# Redesigning a Minibinder for Bacterial Glutamine Cyclotransferase

The target was glutamine cyclotransferase from Bacteria, possibly one domain of it. Every structure and every outcome below was computed by a model that judges interfaces; none was measured in a laboratory.

Target sequence: MDQFTGITHMKRSAAEIVREYGPFPGVEAVHGVTYDGTHVWFASGDKLNAVDPASGKLTRSIDVAAHAGTAFDGRHLFQIAEDRIQKIDAATARW

Starting binder, 87 residues: GEEEEEELSKYRKGTIATLRIKNGNEIIPLFRVNKKNAGLLISVLKKQITKSARLLAKVDDPEMRKALLKIIKQDEEIIKALEEALQ

Predicted structure:
């Protein structure tokens, strides 16, 4: 049980699936995903969306190009858009 | 190919799986897959790593470079977990 689980219900992984979220209305694709310590963030093409991990509900969206990988460095979210990476302040939605 | 991207898109549509890494207490976000589709996800993630690495070659800002490396590392951890699951 101390191993990661990358695919649902596989016992040999080093971790386990804690939660699944979605499907979310209006979301056609999910790209980058990261965790900021409070919310799970996912990129959906034209938005970066926050999910409350306890409730599984979308709580915020930021209108940014969001077609690729996403990360959090302890202070800011970072979102790859095609040919650049954007630093985003989640509180003010500035980049 | 195109068939791989279409099938992965159906799998990724609106659904997120999150995983907890017990050793580090990290949540590694994963898409929902099954064994039949794990190989396709691995292929797509490797292509995404290649694209991220190309961007890393163009970016000089140390903060942005660290974020790109973290994105790449996250994709690599997912691939590793999927490969272990496939044996």

## 1. G14P and S43I

This double mutant was predicted to bind more tightly than the starting design, and it became the template. Gly14, in a binder loop, had shared a backbone-backbone hydrogen bond with the target's Phe24. Pro14 gave that up and packed against the target's Glu28, Ala29 and Val30, while the neighboring Thr15 gained contact with Gly22 and Pro23. Residue 43, in helix 2, had no steady target contact before or after. The nonpolar proline ring probably covered this loop better than bare glycine, though the edits were not tested apart.

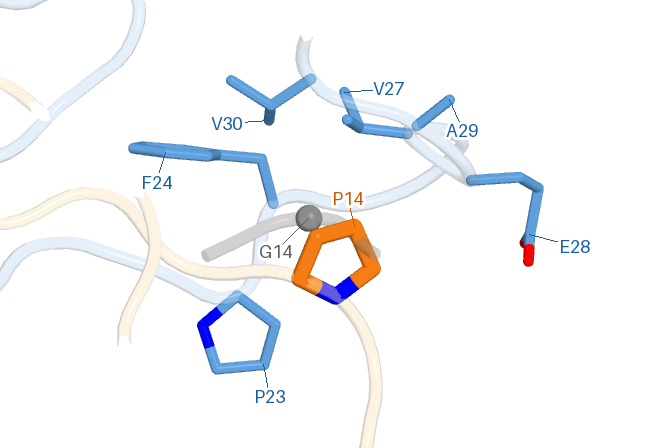
Close-up of G14P, with the old side chain in gray, the new one in orange and the target's residues, including Glu28, Ala29 and Val30, in blue. Dashes in these pictures mark polar contacts in a single prediction; the text follows the consensus of the predictions, so the two can differ.

## 2. T15Y and L55Y

The pair was predicted to be severely harmful, so the template stayed. In the template, the loop residue Thr15 hydrogen-bonded to the target's Glu20 and packed on Gly22 and Pro23. Leu55, in helix 2, packed on the target's Ile80 and Arg84. The model could not place the mutant dependably, so its new contacts cannot be read. Tyrosine is much bulkier than either residue it replaced, which may have been the problem at one site or both.

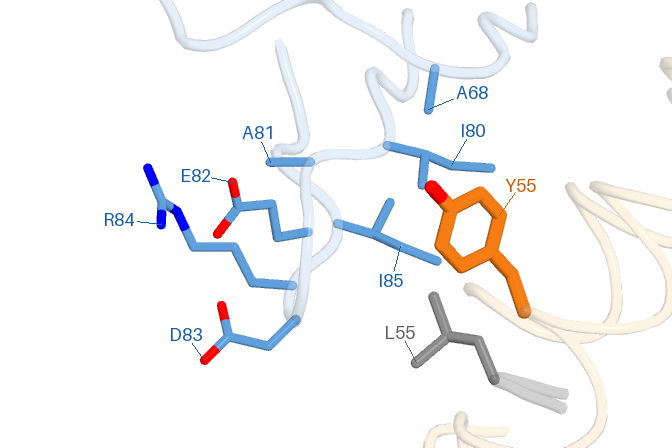
Close-up of L55Y near the target's Ile80 and Arg84.

## 3. S52N and K70F

Again the complex was predicted to be strongly destabilized, and the template was kept. Ser52, in helix 2, only grazed the target's Ile80. Lys70, in helix 3, did more: it packed on the target's Ala71 and Phe72, and its side chain hydrogen-bonded to the backbone of Phe72. No trustworthy pose emerged for the mutant. Phenylalanine has neither the charge nor the hydrogen-bonding ability of lysine, a likely but unisolated cause.

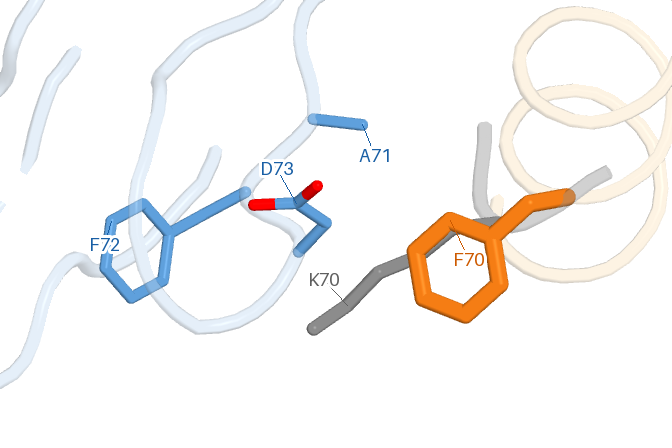
Close-up of K70F beside the target's Ala71, Phe72 and Asp73.

## 4. M64K and A85L

This mutant was predicted to bind more tightly than the template and replaced it. Met64, in helix 3, had packed on the target's Phe78 and Ile85. Lys64 kept the contact with Ile85 and added a side-chain hydrogen bond to that residue's backbone. Further along the helix, Ala85 had no steady contact, and Leu85 came just within reach of the target's Ala15 and Ile17. Elsewhere, the binder's Arg32 lost its salt bridge with the target's Glu20. The new hydrogen bond may have outweighed that loss, but the share of each edit is unknown.

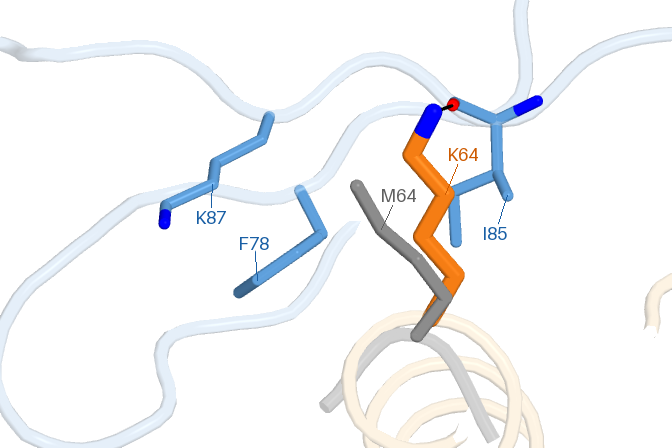
Close-up of M64K with the target's Phe78, Ile85 and Lys87.

## 5. P14G, I21S and Q74K

The triple mutant was predicted to bind more weakly, and the template stood. Gly14 recovered the backbone-backbone hydrogen bond with the target's Phe24 but lost Pro14's packing on Glu28, Ala29 and Val30. In strand 1, Ile21 had lightly touched the target's Ala14 and Ala15; Ser21 had no steady contact. In helix 3, Gln74 had hydrogen-bonded to Thr34 and to the backbone of Thr70; Lys74 kept Thr34 and exchanged Thr70 for the backbone of Val33. Lost nonpolar contact, especially at position 14, is a plausible reason.

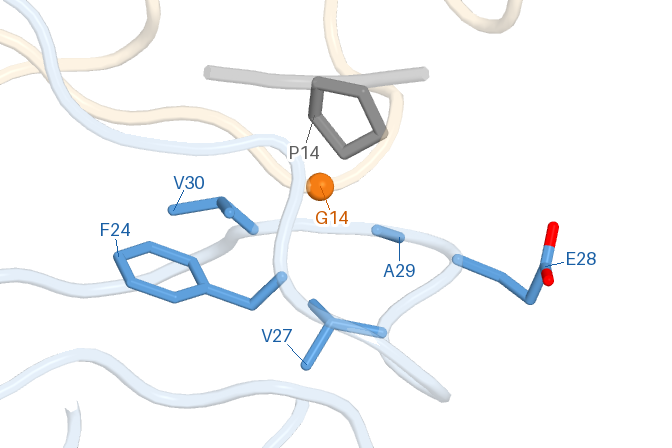
Close-up of P14G, showing the target's Phe24, Val27, Glu28, Ala29 and Val30.

## 6. I21W, P29L and K64W

Together these edits were predicted to be very harmful, and the template was retained. Yet Trp21 packed more firmly on the target's Ala14 and Ala15 than Ile21 had. The loop residue Pro29 had packed on the target's Val33, Thr34 and Val40, whereas Leu29 only brushed Val33. Trp64 packed on Arg84 and Ile85 but lost Lys64's hydrogen bond to the backbone of Ile85. These contact changes do not fully explain so large a drop.

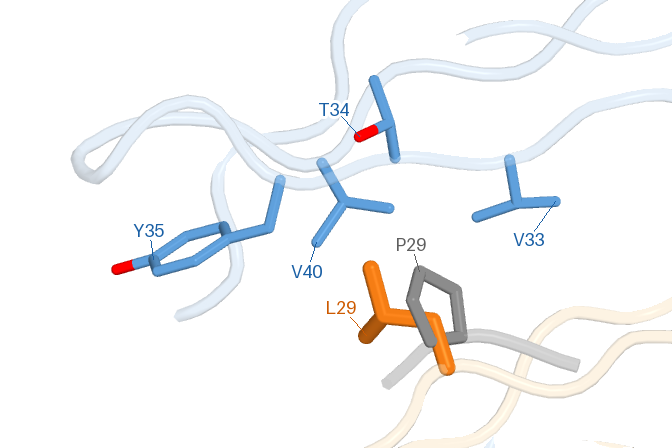
Close-up of P29L near the target's Val33, Thr34, Tyr35 and Val40.

## 7. K13W and K22N

These edits were predicted to be harmless: the mutant came out about level with the template, which was kept. In the loop before strand 1, Lys13 had packed on the target's Pro23, while Trp13 made only faint contact with Ala29 and Val30. Lys22, in the loop after that strand, had scarcely met the target's Ala14; Asn22 packed on the target's Lys11 instead. One set of modest contacts seems to have replaced another.

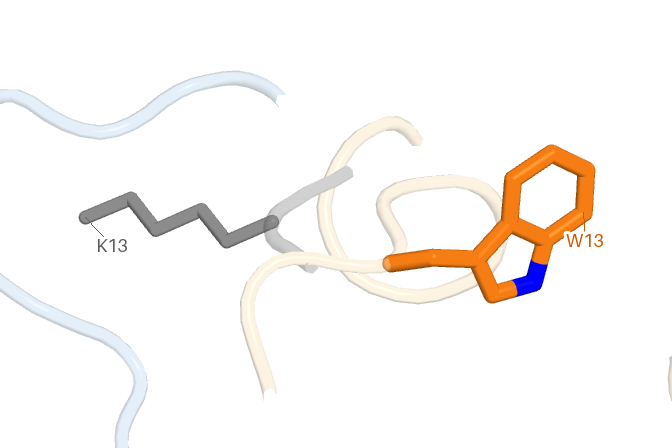
Close-up of K13W, with the old binder laid onto the new pose and no target residue near enough to be drawn.

## 8. L68Y and I71Q

The mutant was predicted to bind far more weakly, leaving the template in place. Both positions lie in helix 3. Leu68 packed on the target's Ile80 and Ile85, and Ile71 on Gly69, Thr70, Ala71 and Ile80. The model lost confidence in how the mutant docks. Putting polar glutamine and bulky tyrosine where aliphatic side chains had met a largely nonpolar surface probably suited it poorly.

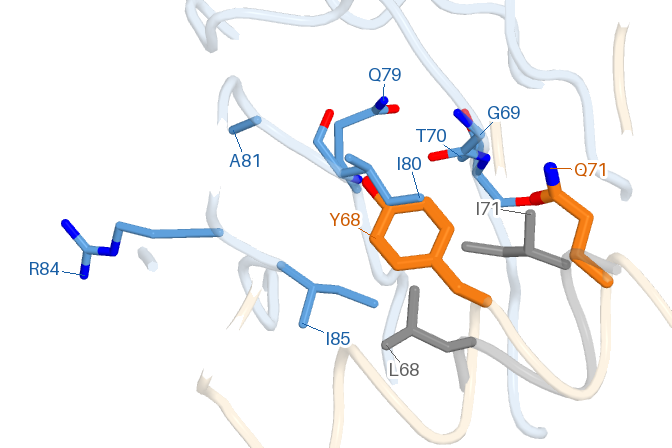
Close-up of L68Y and I71Q laid onto the earlier design's pose, with target residues including Gly69, Thr70, Ile80 and Ile85.

## 9. P29A and L68Q

A large loss was predicted here too, and the template did not change. Pro29 packed on the target's Val33, Thr34 and Val40, and Leu68 on Ile80 and Ile85. With both edited, no reliable arrangement was found. Polar glutamine facing two isoleucines is a reasonable suspect, but the trial cannot separate it from the loss of proline.

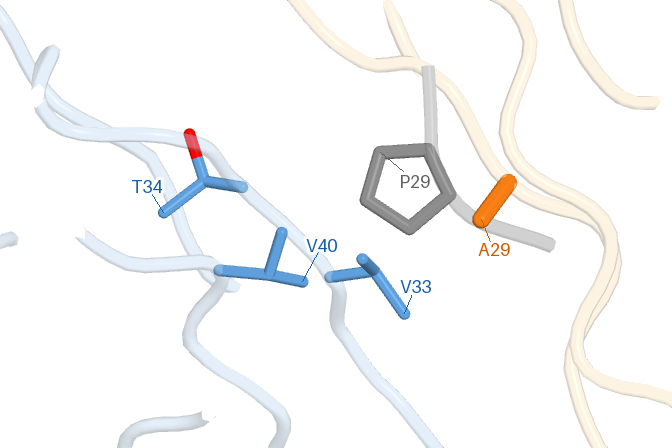
Close-up of P29A beside the target's Val33, Thr34 and Val40.

## 10. N25D, L55F and E63I

This combination was predicted to destabilize the complex badly, so the template remained. Asn25, in strand 2, had no steady target contact. Leu55 packed on the target's Ile80 and Arg84. Glu63, in helix 3, formed a salt bridge with Lys87 and packed on it and Phe78, though it also sat near the like-charged Asp73. The mutant's pose was too uncertain to interpret. Phenylalanine is as greasy as leucine but larger, so size at position 55 may have mattered.

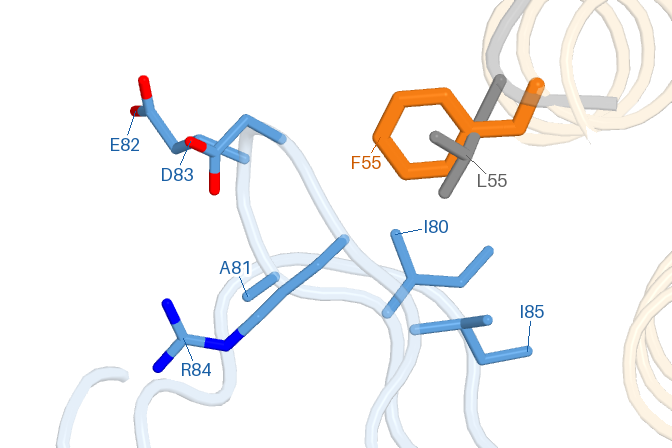
Close-up of L55F with target residues including Ile80, Arg84 and Ile85.

## 11. K13E, I16V and L68R

The prediction was sharply unfavorable, and the template held. Lys13 packed on the target's Pro23. Ile16, in strand 1, shared a backbone-backbone hydrogen bond with Tyr21 and packed on Tyr21, Phe24, Val30 and Phe42. Leu68 again faced Ile80 and Ile85. The mutant could not be docked with confidence. A charged arginine in that nonpolar spot is one likely cause among three untested ones.

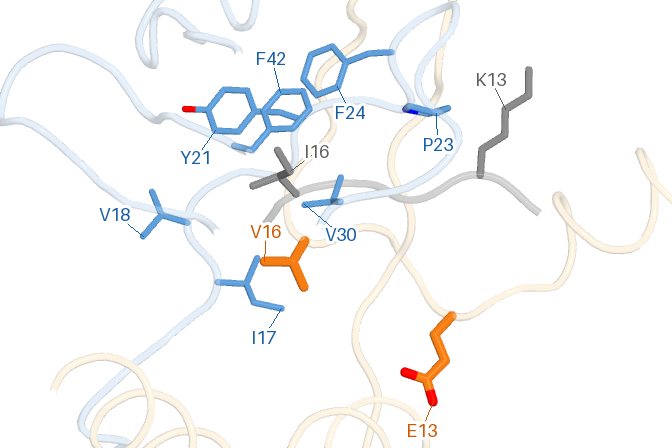
Close-up of K13E and I16V laid onto the earlier design's pose, with target residues including Tyr21, Pro23, Phe24, Val30 and Phe42.

## 12. T18V, L30P and K51R

This mutant was predicted to stabilize the complex and became the template. In strand 1, Val18 preserved Thr18's backbone-backbone hydrogen bonds with the target's Val18 and Arg19, and added packing on Val18, Arg19 and Tyr21. In a loop, Pro30 packed on the target's His31, which Leu30 had not steadily touched. Arg51, in helix 2, just reached Ala68 and Glu82. Elsewhere, the binder's Glu26 gained a salt bridge with the target's Arg19. The added nonpolar contact probably helped, but the gain belongs to the set.

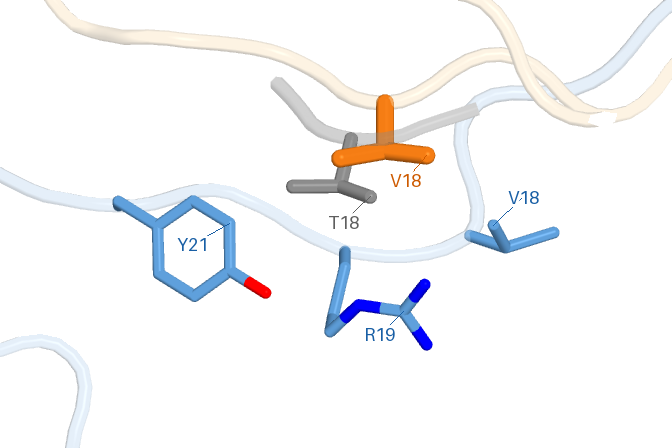
Close-up of T18V near the target's Val18, Arg19 and Tyr21.

## 13. F31L and E63K

The pair was predicted to be harmless, with no real gain, so the template stayed. Loop residue 31 made only light contact either way: Phe31 with the target's Val30 and His31, Leu31 with Val30 alone. Lys63 kept the packing on Phe78 but lost Glu63's salt bridge with Lys87. It also removed a negative charge from beside the target's Asp73, which may have balanced the loss.

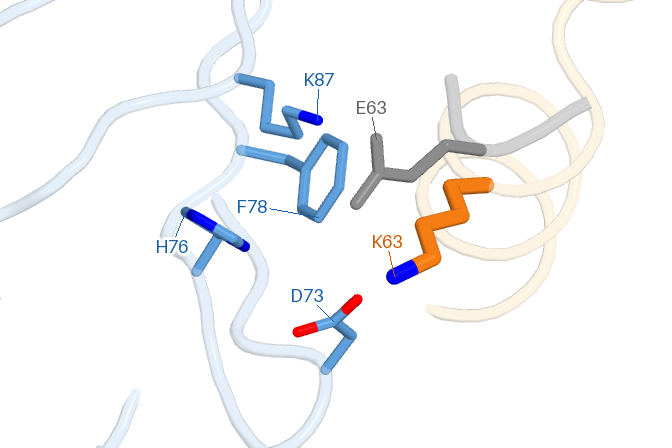
Close-up of E63K with the target's Asp73, His76, Phe78 and Lys87.

## 14. P29L and K70R

Binding was predicted to be about as tight as before, and the template was kept. Leu29 and Pro29 both touched the target's Val33 only lightly. Arg70 still packed on Ala71, and now on Asp73, but lost Lys70's hydrogen bond to the backbone of Phe72. Arginine keeps lysine's positive charge, which may be why this edit was tolerated near Asp73.

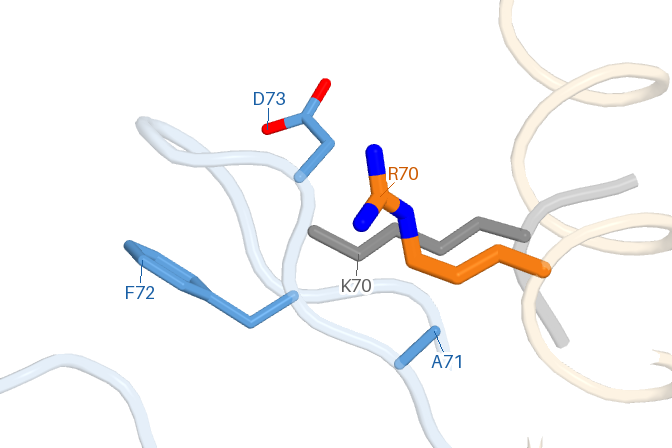
Close-up of K70R beside the target's Ala71, Phe72 and Asp73.

## 15. L19Y and L55K

This mutant was predicted to be much worse than the template, which went unchanged. Leu19, in strand 1, packed on the target's Ile17, and Leu55 on Ile80 and Arg84. No dependable pose was found after the edits. Lysine at position 55 would bring a positive charge toward the target's Arg84, a plausible source of trouble, although L19Y may have contributed.

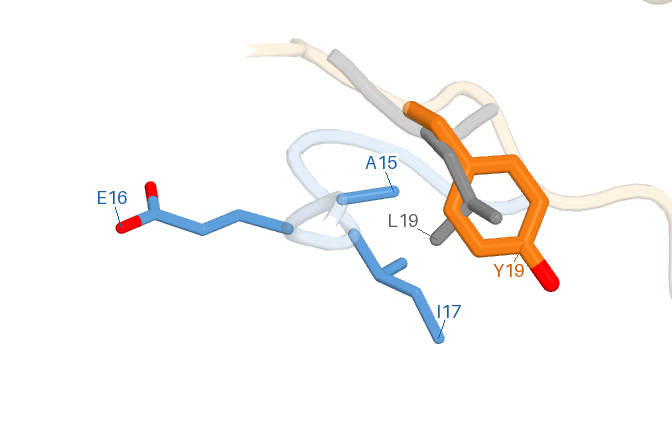
Close-up of L19Y with the target's Ala15, Glu16 and Ile17.

## 16. F31M and S52T

The two edits were together predicted to be helpful, and the mutant became the template. Met31 lost even Phe31's light contact with Val30 and His31. Thr52, by contrast, packed on the target's Ile80, which Ser52 had hardly reached. Elsewhere, the binder's Arg32 regained packing on Glu20 and added Ile17. Threonine's extra methyl group probably helped at position 52, but its effect was not isolated.

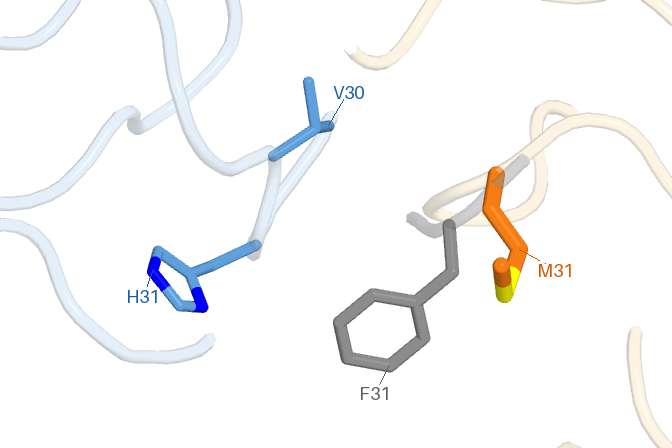
Close-up of F31M near the target's Val30 and His31.

## 17. K13L and K70L

The mutant was predicted to bind more weakly, so the template survived. Leu13 lost Lys13's packing on the target's Pro23. Leu70 exchanged contact with Ala71, and the hydrogen bond to the backbone of Phe72, for packing on Asp73. Thr52 also lost its packing on Ile80. An uncharged leucine beside acidic Asp73 looks like a poor trade for lysine, though K13L may share the blame.

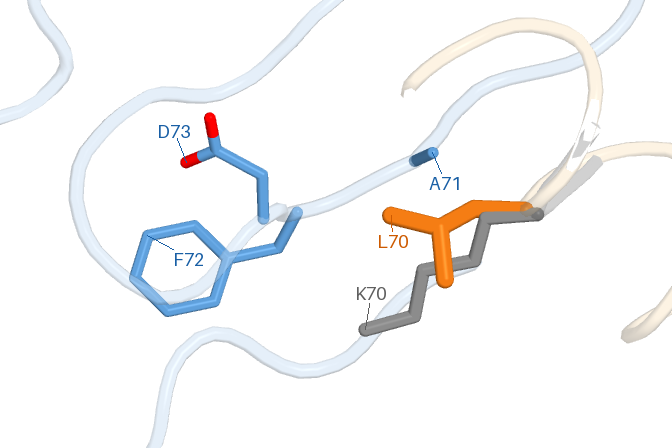
Close-up of K70L with the target's Ala71, Phe72 and Asp73.

## The Final Design

The best design overall was the mutant carrying F31M and S52T on top of G14P, S43I, M64K, A85L, T18V, L30P and K51R. It was predicted to bind far more tightly than the starting design, with a confidently modelled interface.

Final binder sequence: GEEEEEELSKYRKPTIAVLRIKNGNEIIPPMRVNKKNAGLLIIVLKKQITRTARLLAKVDDPEKRKALLKIIKQDEEIIKALEELLQ

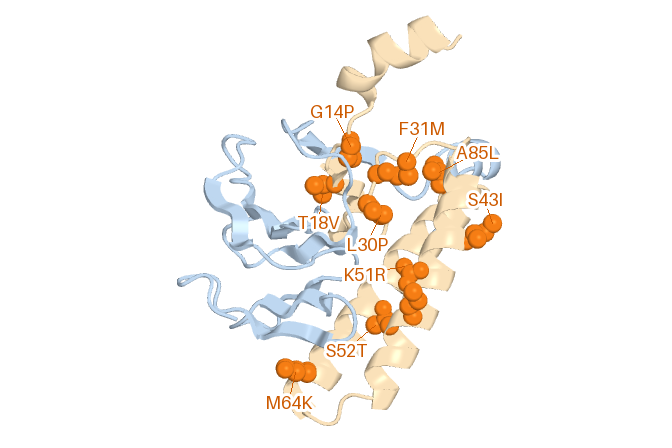
The whole final complex, with the target in pale blue, the binder in pale orange and the side chains that differ from the start as orange spheres.

## What This Target Wants from a Binder

The predictions favor an aliphatic core on the binder's helices. Leu55 and Leu68 meet the target's Ile80, with Arg84 beside the first and Ile85 beside the second. Every replacement tried there, whether aromatic, polar or charged, belonged to a mutant that fared far worse. Ile71 appears to need the same care, on the evidence of one paired trial. At position 52, small threonine is favored.

Along strand 1, the predictions favor nonpolar side chains that keep the backbone pairing: Ile16, Val18 and Leu19. Pro14 is favored over glycine in the loop before it, since the mutant that gained it improved and the one that lost it declined.

At the rim, lysine suits positions 64 and 70, where its side chain can hydrogen-bond to the target's backbone. Arginine was tolerated at 70, while phenylalanine and leucine appeared only in weaker mutants. Positions 13, 29 and 63 look more forgiving, since each accepted at least one substitution without a predicted loss.

What to avoid, then, is bulk or charge against Ile80 and Ile85, and the loss of positive charge near Asp73. Most edits were tested in company, so these remain working rules rather than proven ones.